# Designing a helical minibinder against a DUF1877 protein

The surface that the binder covers combines a methionine-rich helix, nonpolar strand residues, exposed loop backbone and several acidic side chains. It belongs to the target, a DUF1877 domain-containing protein from Mycobacterium talmoniae. The 75-residue binder meets it mainly through its first and third helices and its C-terminal tail.

Target sequence: MGVKYEYFLAETDESAAQMLETGPTDGVLGPDPVTELVSLEAILKGLDPSSDEAMLLMSRPGHGRTLANDGTDSVMILGVLDEAVSLIATAEPDRITSAMQPWAETEELAGRVTAAELAEVTEILRALFERALVANGGVYVRLSL

Starting binder: MNIDKFLEDMDEFIDIFEKKYPNAAEKVKELQALAEELEEMEENDSDDDDILKVFREYIKIYKEIQREMKESFRQ

Here is the predicted structure of the unmutated complex.
Amino acid sequence: MGVKYEYFLAETDESAAQMLETGPTDGVLGPDPVTELVSLEAILKGLDPSSDEAMLLMSRPGHGRTLANDGTDSVMILGVLDEAVSLIATAEPDRITSAMQPWAETEELAGRVTAAELAEVTEILRALFERALVANGGVYVRLSL
Amino acid sequence: MNIDKFLEDMDEFIDIFEKKYPNAAEKVKELQALAEELEEMEENDSDDDDILKVFREYIKIYKEIQREMKESFRQ
């Protein structure tokens, strides 16, 4: 129906790419990892999400990296930077709580989601990201249109 | 500043956008022109402030395409 982003764990980029056809069995729906999750990173780093410094997070090598796509261009596998996973997983809970309203107000999210809805998703995502750190694996996203 | 890998990854997104949302075709052409400009600036060792200005415009247009596509597919 709309654009969906399923977050999931995998040991390697190669094993994540293999989820293209079937999708993960335990994926978590979440924000766009390229343009929306990066704004949370910026806020947690103490940056204004509209600043040049926040925009430059998108230029980091591997940000938005595409690992697989189908020949019809309706499904893709993306990697999430380990730095982003670690930052979001390990941020203090009160820092996460304080970030939700500013994140909801960013240009890419304003009018589409509330801070309360983001807080619910973020709690689930943080648990997933924490499991990735414990397993010494990565976080990946299956994007479907 | 090194944005080559980012531009390569965004090209794959752009191919999908163009196929799934043909109304973005003019913005996609503009985005591709900015990507070519950024590549040329890096090859010529342009000042980082000049690269940042063009990169900012690239990101602005990329986000406009993403927002329009998401709204177009929304139910």
């Amino acid at each position: 129906m709309g654009v969906k982003y399923e977050y999931f764990l995998a040991e390697t980029d190669e094993s994540a790419a293999q989820m293209l056809e079937t999708g993960p069995t335990d994926g978590v729906l979440g924000p766009d990892p390229v343009t929306e999750l990066v704004s949370l990173e910026a806020i947690l780093k103490g940056l204004d999400p509209s600043s040049d410094e926040a925009m430059l997070l998108m230029s980091r090598p591997g940000h938005g990296r595409t690992l697989a796509n189908d020949g019809t261009d309706s499904v893709m596998i993306l990697g999430v930077l380990d730095e982003a996973v670690s930052l979001i997983a390990t941020a203090e809970p009160d820092r996460i709580t304080s970030a939700m309203q500013p994140w909801a107000e960013t240009e890419e999210l304003a009018g589409r989601v509330t801070a309360a809805e983001l807080a619910e998703v973020t709690e689930i995502l943080r648990a997933l990201f924490e499991r990735a750190l414990v397993a010494n694996g990565g976080v990946y996203v299956r994007l479907s249109l | 500043m090194n944005i080559d890998k980012f531009l390569e990854d965004m090209d794959e997104f752009i191919d999908i956008f163009e196929k799934k949302y043909p109304n973005a075709a003019e913005k996609v052409k503009e985005l591709q022109a900015l990507a070519e400009e950024l590549e040329e600036m890096e090859e010529n060792d342009s000042d980082d402030d000049d690269i940042l200005k063009v990169f900012r415009e690239y990101i602005k247009i990329y986000k406009e395409i993403q927002r329009e596509m998401k709204e177009s597919f929304r139910q």

Every structure and binding outcome here is computed rather than measured. Each variant is compared with the template, the best design so far. Mutations are always in the binder.

## M1L, F6L, M10F and R56K

Binder Met1 rests on target Leu56 and Phe6 on Met58, while Met10 grazes Val34 and Gly64. Binder Arg56 lies against target Met55 and forms a salt bridge with Asp52. If these four mutations are introduced, binding is predicted to weaken. Lys56 keeps the arginine's contacts and Phe10 settles on Val34, but both new leucines only brush the target, so looser packing may be responsible.

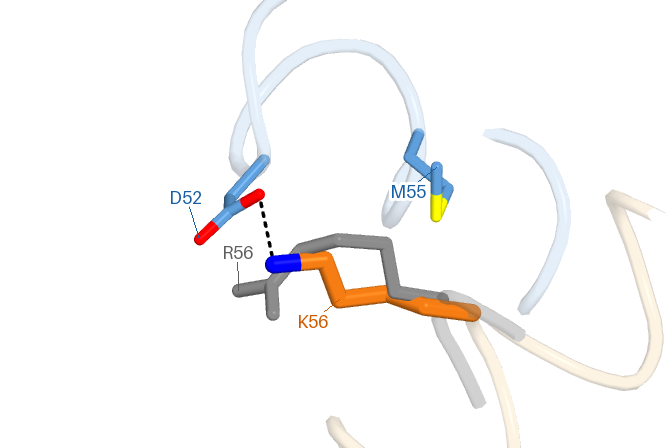
R56K beside target Asp52 and Met55, with the old side chain gray, the new one orange and target residues blue. Only one of the repeated predictions is pictured each time, with dashes for its possible hydrogen bonds; the text follows the consensus of the predictions, so the two can differ.

## F6M, E12Y, K63H and E71L

Binder Phe6 touches target Met58, Glu12 contacts Thr66 and hydrogen-bonds to Asn69, Lys63 pairs with Glu108, and Glu71 skims Arg112. The modelled variant seems no different as a binder, and the template stays. In a shifted pose, Tyr12 reaches target Met76 and the Asp73 backbone, His63 hydrogen-bonds to Glu108, and Leu71 meets Arg112 and Val113. Binder Phe13 and Ile16 leave Met76, so gains and losses may cancel.

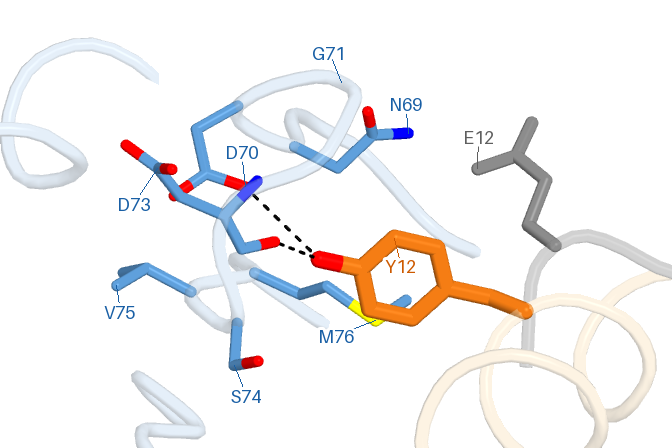
E12Y with target Asn69, Asp73 and Met76.

## F73K

Consider F73K, which replaces a tail ring lying on target Gly2 and Val3. It tends to worsen predicted binding. The lysine keeps Gly2 but loses Val3, probably because a flexible, charged chain covers a nonpolar patch less well than a ring.

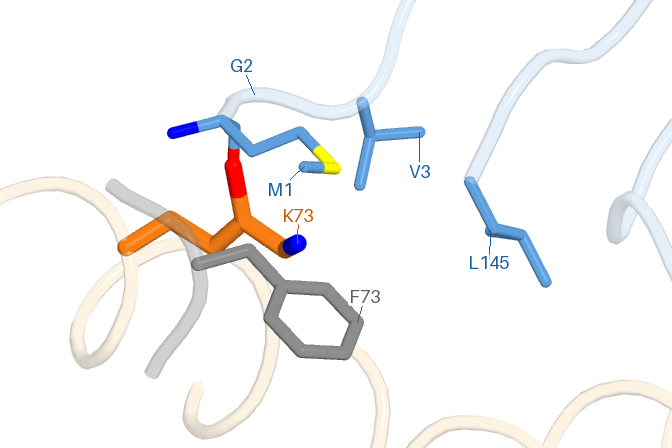
F73K near target Gly2 and Val3.

## I59P

Binder Ile59, in helix 3, sits against target Met55 and Met58. If proline is introduced here, binding is predicted to weaken sharply, and no reliable complex emerges. Proline cannot donate a backbone hydrogen bond, so it probably distorts the helix while also removing nonpolar packing.

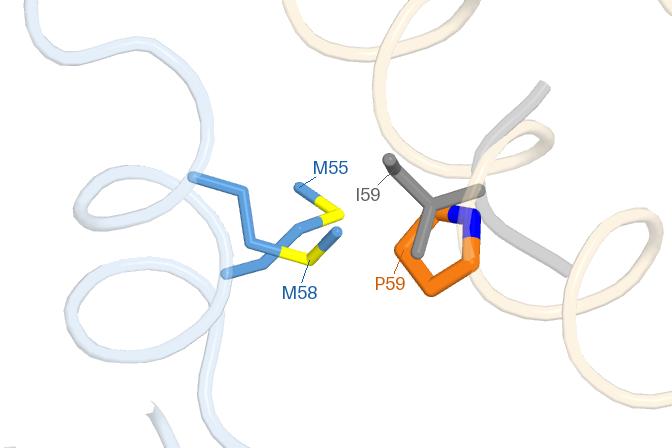
I59P overlaid on the template's pose, with target Met55 and Met58.

## F13D, F55H, E71V and Q75I

Binder Phe13 covers target Met76 and Leu143, and Phe55 covers Met55 and Ser59. Glu71 and Gln75 lightly touch target Arg112 and Met1, respectively. The modelled variant appears a much weaker binder, with no dependable placement. Polar groups on two nonpolar patches are a plausible cause, although no mutation is isolated.

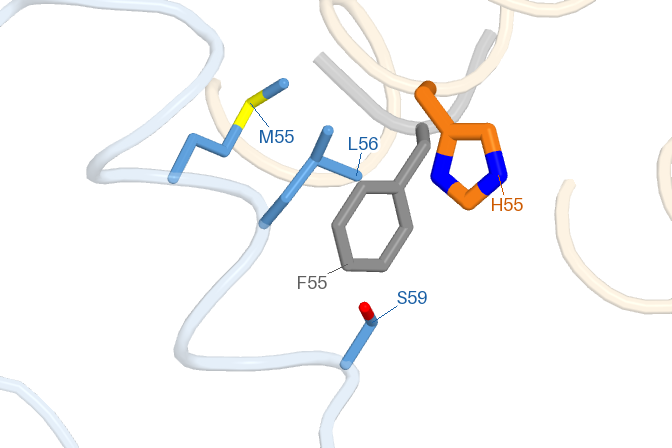
F55H overlaid on the template's pose, with target Met55, Leu56 and Ser59.

## F13Y, L52F, R56V and K70F

Binder Phe13 contacts target Met76 and Leu143, and Leu52 contacts Asp52, Met55 and Leu56. Binder Arg56 forms a salt bridge with target Asp52, as Lys70 does with Asp32 and Glu36. Together, the mutations tend to worsen predicted binding greatly, leaving the pose unresolved. Removing both positive charges from their acidic partners may explain this, though the bulkier residues at 13 and 52 could contribute.

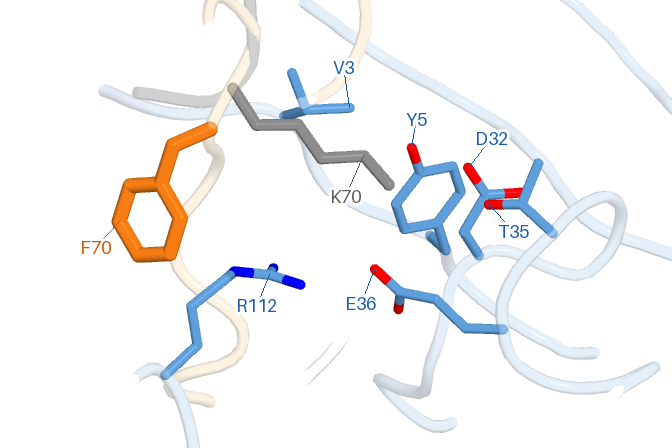
K70F overlaid on the template's pose, with target Tyr5, Asp32 and Glu36.

## K63Y

Binder Lys63 forms a salt bridge with target Glu108. If tyrosine takes its place, binding is expected to weaken. The ring lies against target Thr35 and Glu108, and the pose moves, drawing binder Leu52 off Leu56 and Phe55 off Ser59. Glu108 seems to favor a polar link, which the earlier histidine preserved.

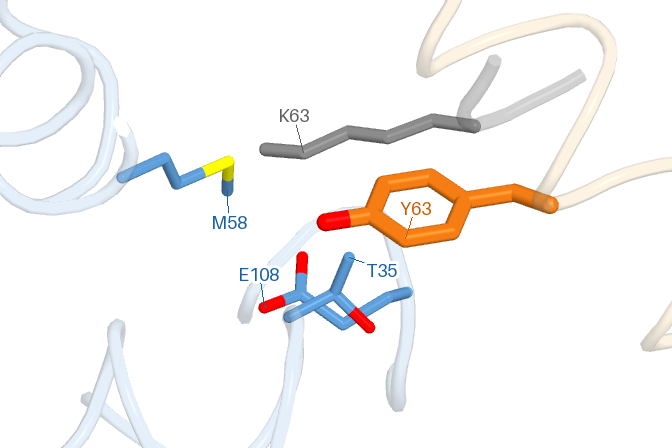
K63Y with target Thr35, Met58 and Glu108.

## R56E

Binder Arg56 pairs with target Asp52 and leans on Met55. The R56E variant is seemingly a far weaker binder in the model, which cannot place it with confidence. Reversing the charge probably turns attraction to Asp52 into repulsion.

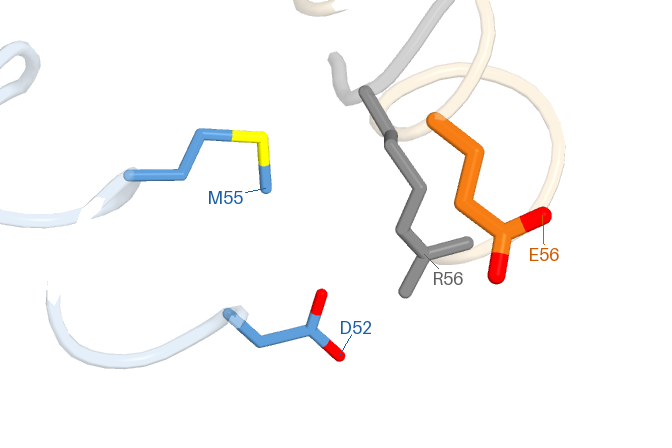
R56E overlaid on the template's pose, with target Asp52 and Met55.

## M1F

Consider M1F, at the binder's N-terminus, where methionine touches target Leu56. It tends to reduce predicted binding. Phe1 makes no lasting contact. Since leucine also reached this spot poorly, methionine's long, flexible chain may suit it better.

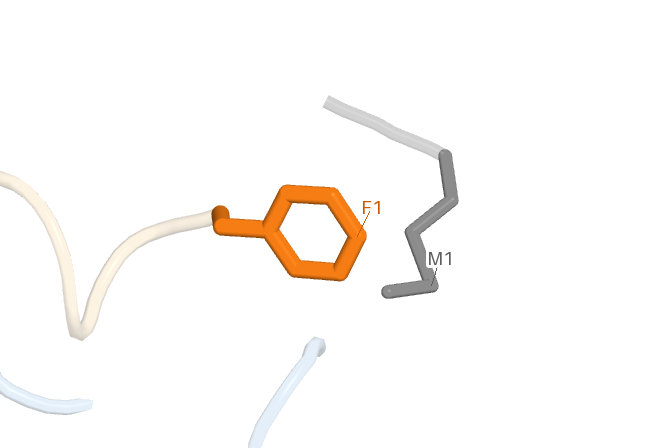
M1F, with the old binder overlaid on the new pose and no target residue close enough to draw.

## M10V, K19D, R56Y and E71Y

Binder Met10 brushes target Val34 and Gly64, Lys19 has no regular partner, Arg56 pairs with Asp52, and Glu71 grazes Arg112. If all four are replaced, predicted binding falls steeply and no trustworthy pose remains. Losing the Asp52 salt bridge is a likely contributor, but the effects cannot be separated.

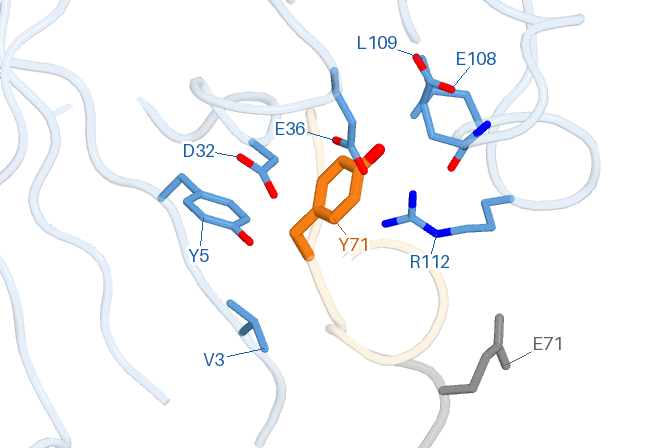
E71Y overlaid on the template's pose, with target Asp32, Glu36, Glu108 and Arg112.

## D9N, K19E, R56Q and F73H

Binder Asp9 lies along target Gly64 and Arg65 and hydrogen-bonds to the Thr66 backbone. Lys19 is free, Arg56 pairs with target Asp52, and Phe73 covers Gly2 and Val3. The modelled variant is seemingly a weaker binder. Asn9 adds a hydrogen bond to the Gly64 backbone, but Gln56 offers Asp52 only a neutral hydrogen bond and His73 loses Val3. Those losses may outweigh the gain.

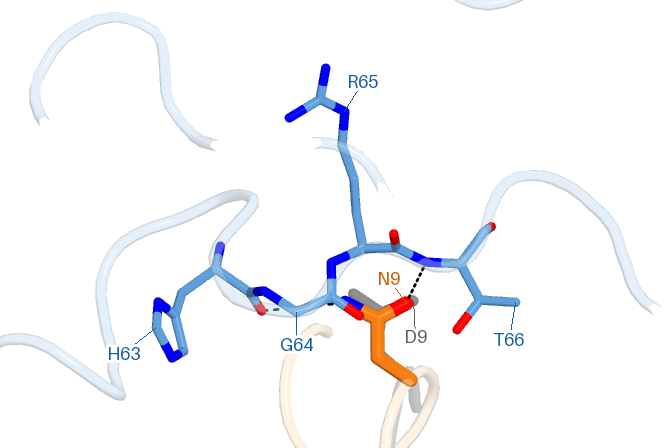
D9N with target Gly64, Arg65 and Thr66.

## D9E, K20W, R67H and Q75F

Binder Asp9 contacts target Gly64 to Thr66, Lys20 rests on Ser74 and Leu145, Arg67 pairs with Glu107, and Gln75 grazes Met1. This combination tends to worsen computed binding. Glu9 keeps the old contacts, and Trp20 gains target Leu143 and a hydrogen bond to Ser74. His67 and Phe75 find no stable partner, so the lost Glu107 salt bridge may be the cost.

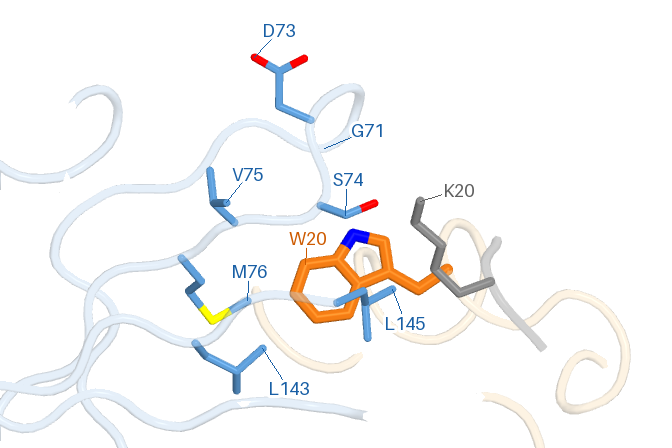
K20W with target Ser74, Leu143 and Leu145.

## M10R

Binder Met10, in helix 1, makes only glancing contact with target Val34 and Gly64. If arginine is introduced, binding is predicted to improve greatly, and this variant becomes the template. Arg10 presses against both residues and hydrogen-bonds to the Gly64 backbone, while binder Phe6 gains Val34 and His63. Arginine probably suits the site because its long stem can pack while its tip reaches a backbone carbonyl.

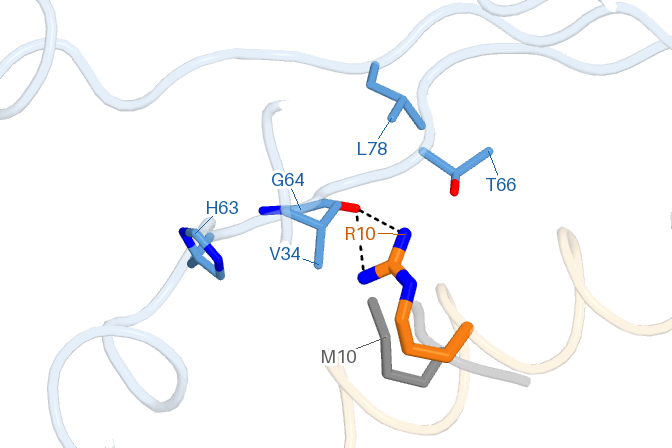
M10R with target Val34, His63 and Gly64.

## D9H, E12Q, L52I and M69A

In the M10R template, binder Asp9 contacts target Arg65 and Thr66, and Glu12 contacts Thr66 and Asn69. Binder Leu52 touches target Met55, and Met69 touches Val3 and Leu145. The modelled variant is seemingly a stronger binder, and all four mutations join the template.

His9 adds Gly64 and keeps the hydrogen bond to the Thr66 backbone, while Gln12 gives up Asn69. Ile52 moves onto target Asp52 and Leu56, and Ala69 forms a backbone-to-backbone hydrogen bond with Val3. The smaller alanine may let the main chains approach, but no single mutation can be credited.

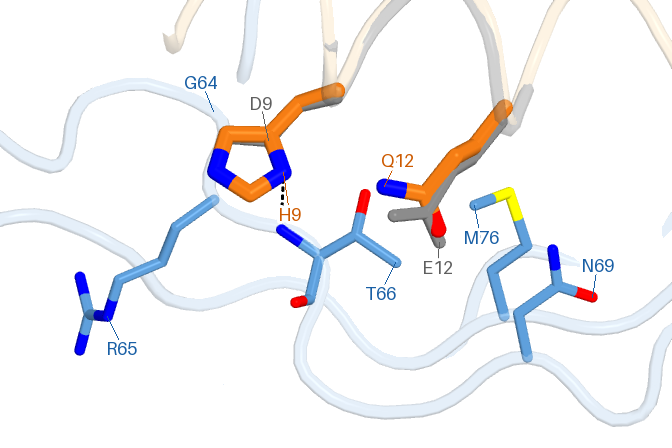
D9H and E12Q with target Gly64, Arg65, Thr66 and Asn69.

## F13Q, I52L, E71A and F73R

Binder Phe13 now covers target Met76, Leu143 and Leu145, and Ile52 touches Asp52 and Leu56. In the tail, Glu71 runs along target Met1 to Lys4 with hydrogen bonds to the backbone, and Phe73 nestles among Gly30, Pro31, Leu109, Val113, Leu118 and Val121.

These mutations tend to worsen predicted binding severely. Leu52 adds Met55, but Gln13 loses Leu145, Ala71 disengages, and Arg73 leaves the pocket for target Met1 and Gly2. A charged group probably suits that nonpolar pocket poorly, and the tail's other links loosen too.

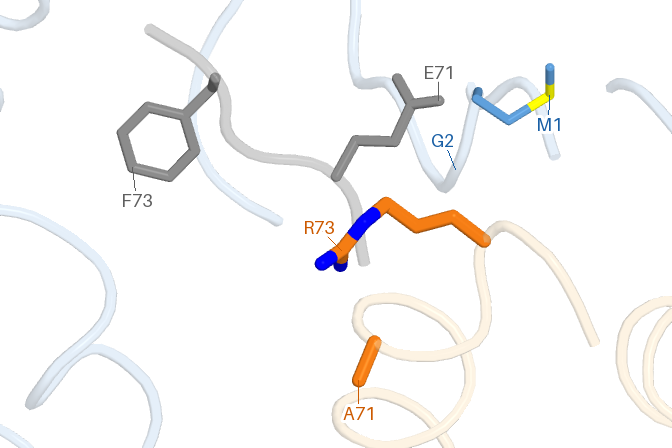
F73R and E71A near target Met1 and Gly2, with the old binder overlaid on the new pose.

## K19L, K20H, I59V and R74K

Binder Lys19 grazes target Gly71, Lys20 touches Leu145, Ile59 contacts Met55 and Met58, and Arg74 forms salt bridges with Glu117 and Glu120. If these mutations are introduced, binding is expected to weaken markedly. His20 and Val59 keep their partners and Leu19 has none, but Lys74 abandons both glutamates. Arginine's broader charged head may be needed there, though this is not tested alone.

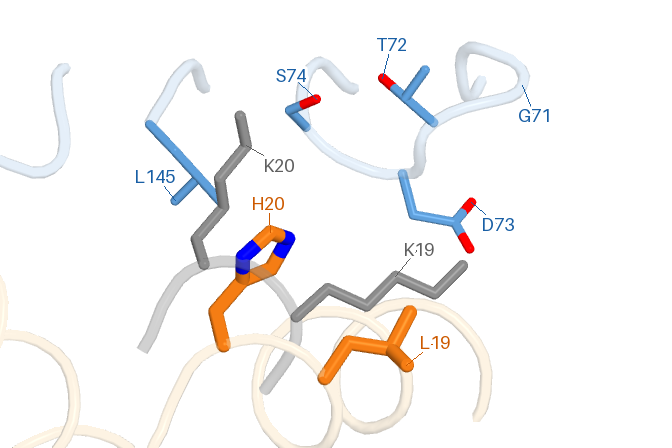
K20H and K19L with target Gly71, Ser74 and Leu145.

## S72A

Binder Ser72, in the tail, has no persistent target contact. The modelled S72A variant appears a much weaker binder. Alanine makes no contact either, yet the pose shifts and binder His9 loses its hydrogen bond to target Thr66. The contacts at position 72 do not explain this; serine may help shape the tail.

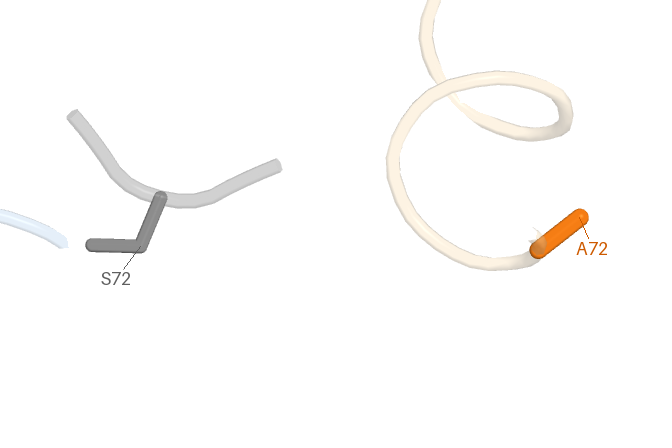
S72A, with the old binder overlaid on the new pose and no target residue close enough to draw.

## The resulting design

The best design carries D9H, M10R, E12Q, L52I and M69A. It is predicted to bind far better than the starting binder, with a confidently modelled interface.

Final binder: MNIDKFLEHRDQFIDIFEKKYPNAAEKVKELQALAEELEEMEENDSDDDDIIKVFREYIKIYKEIQREAKESFRQ

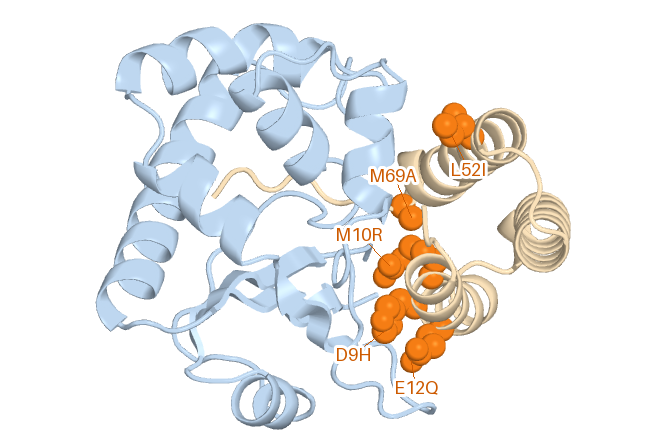
The final complex, with the target pale blue, the binder pale orange and the mutated side chains as orange spheres.

## What this target wants

On binder helix 1, the predictions favor arginine at 10, the only gain traced to a single mutation, beside a hydrogen-bonding residue at 9. These engage the backbone of target Gly64 and Thr66. Nonpolar Phe6 covers target Val34 and Met58, while Phe13 and Ile16 cover Met76 and Leu145.

On helix 3, they favor nonpolar residues at 52, 55 and 59 against target Met55, Leu56 and Met58. Positive charge suits 56, facing target Asp52, and 63, facing Glu108.

In and near the tail, the favored design places Ala69 and Glu71 along the target's N-terminal backbone and Phe73 in a nonpolar pocket. Binder Lys70 pairs with target Asp32 and Glu36, and Arg74 with Glu117 and Glu120. Much of this rests on variants with several mutations.

The predictions disfavor proline at 59, negative charge at 56, tyrosine at 63, phenylalanine at 1 and polar replacements for Phe73. They also favor keeping Ser72, even though it makes no steady contact with the target.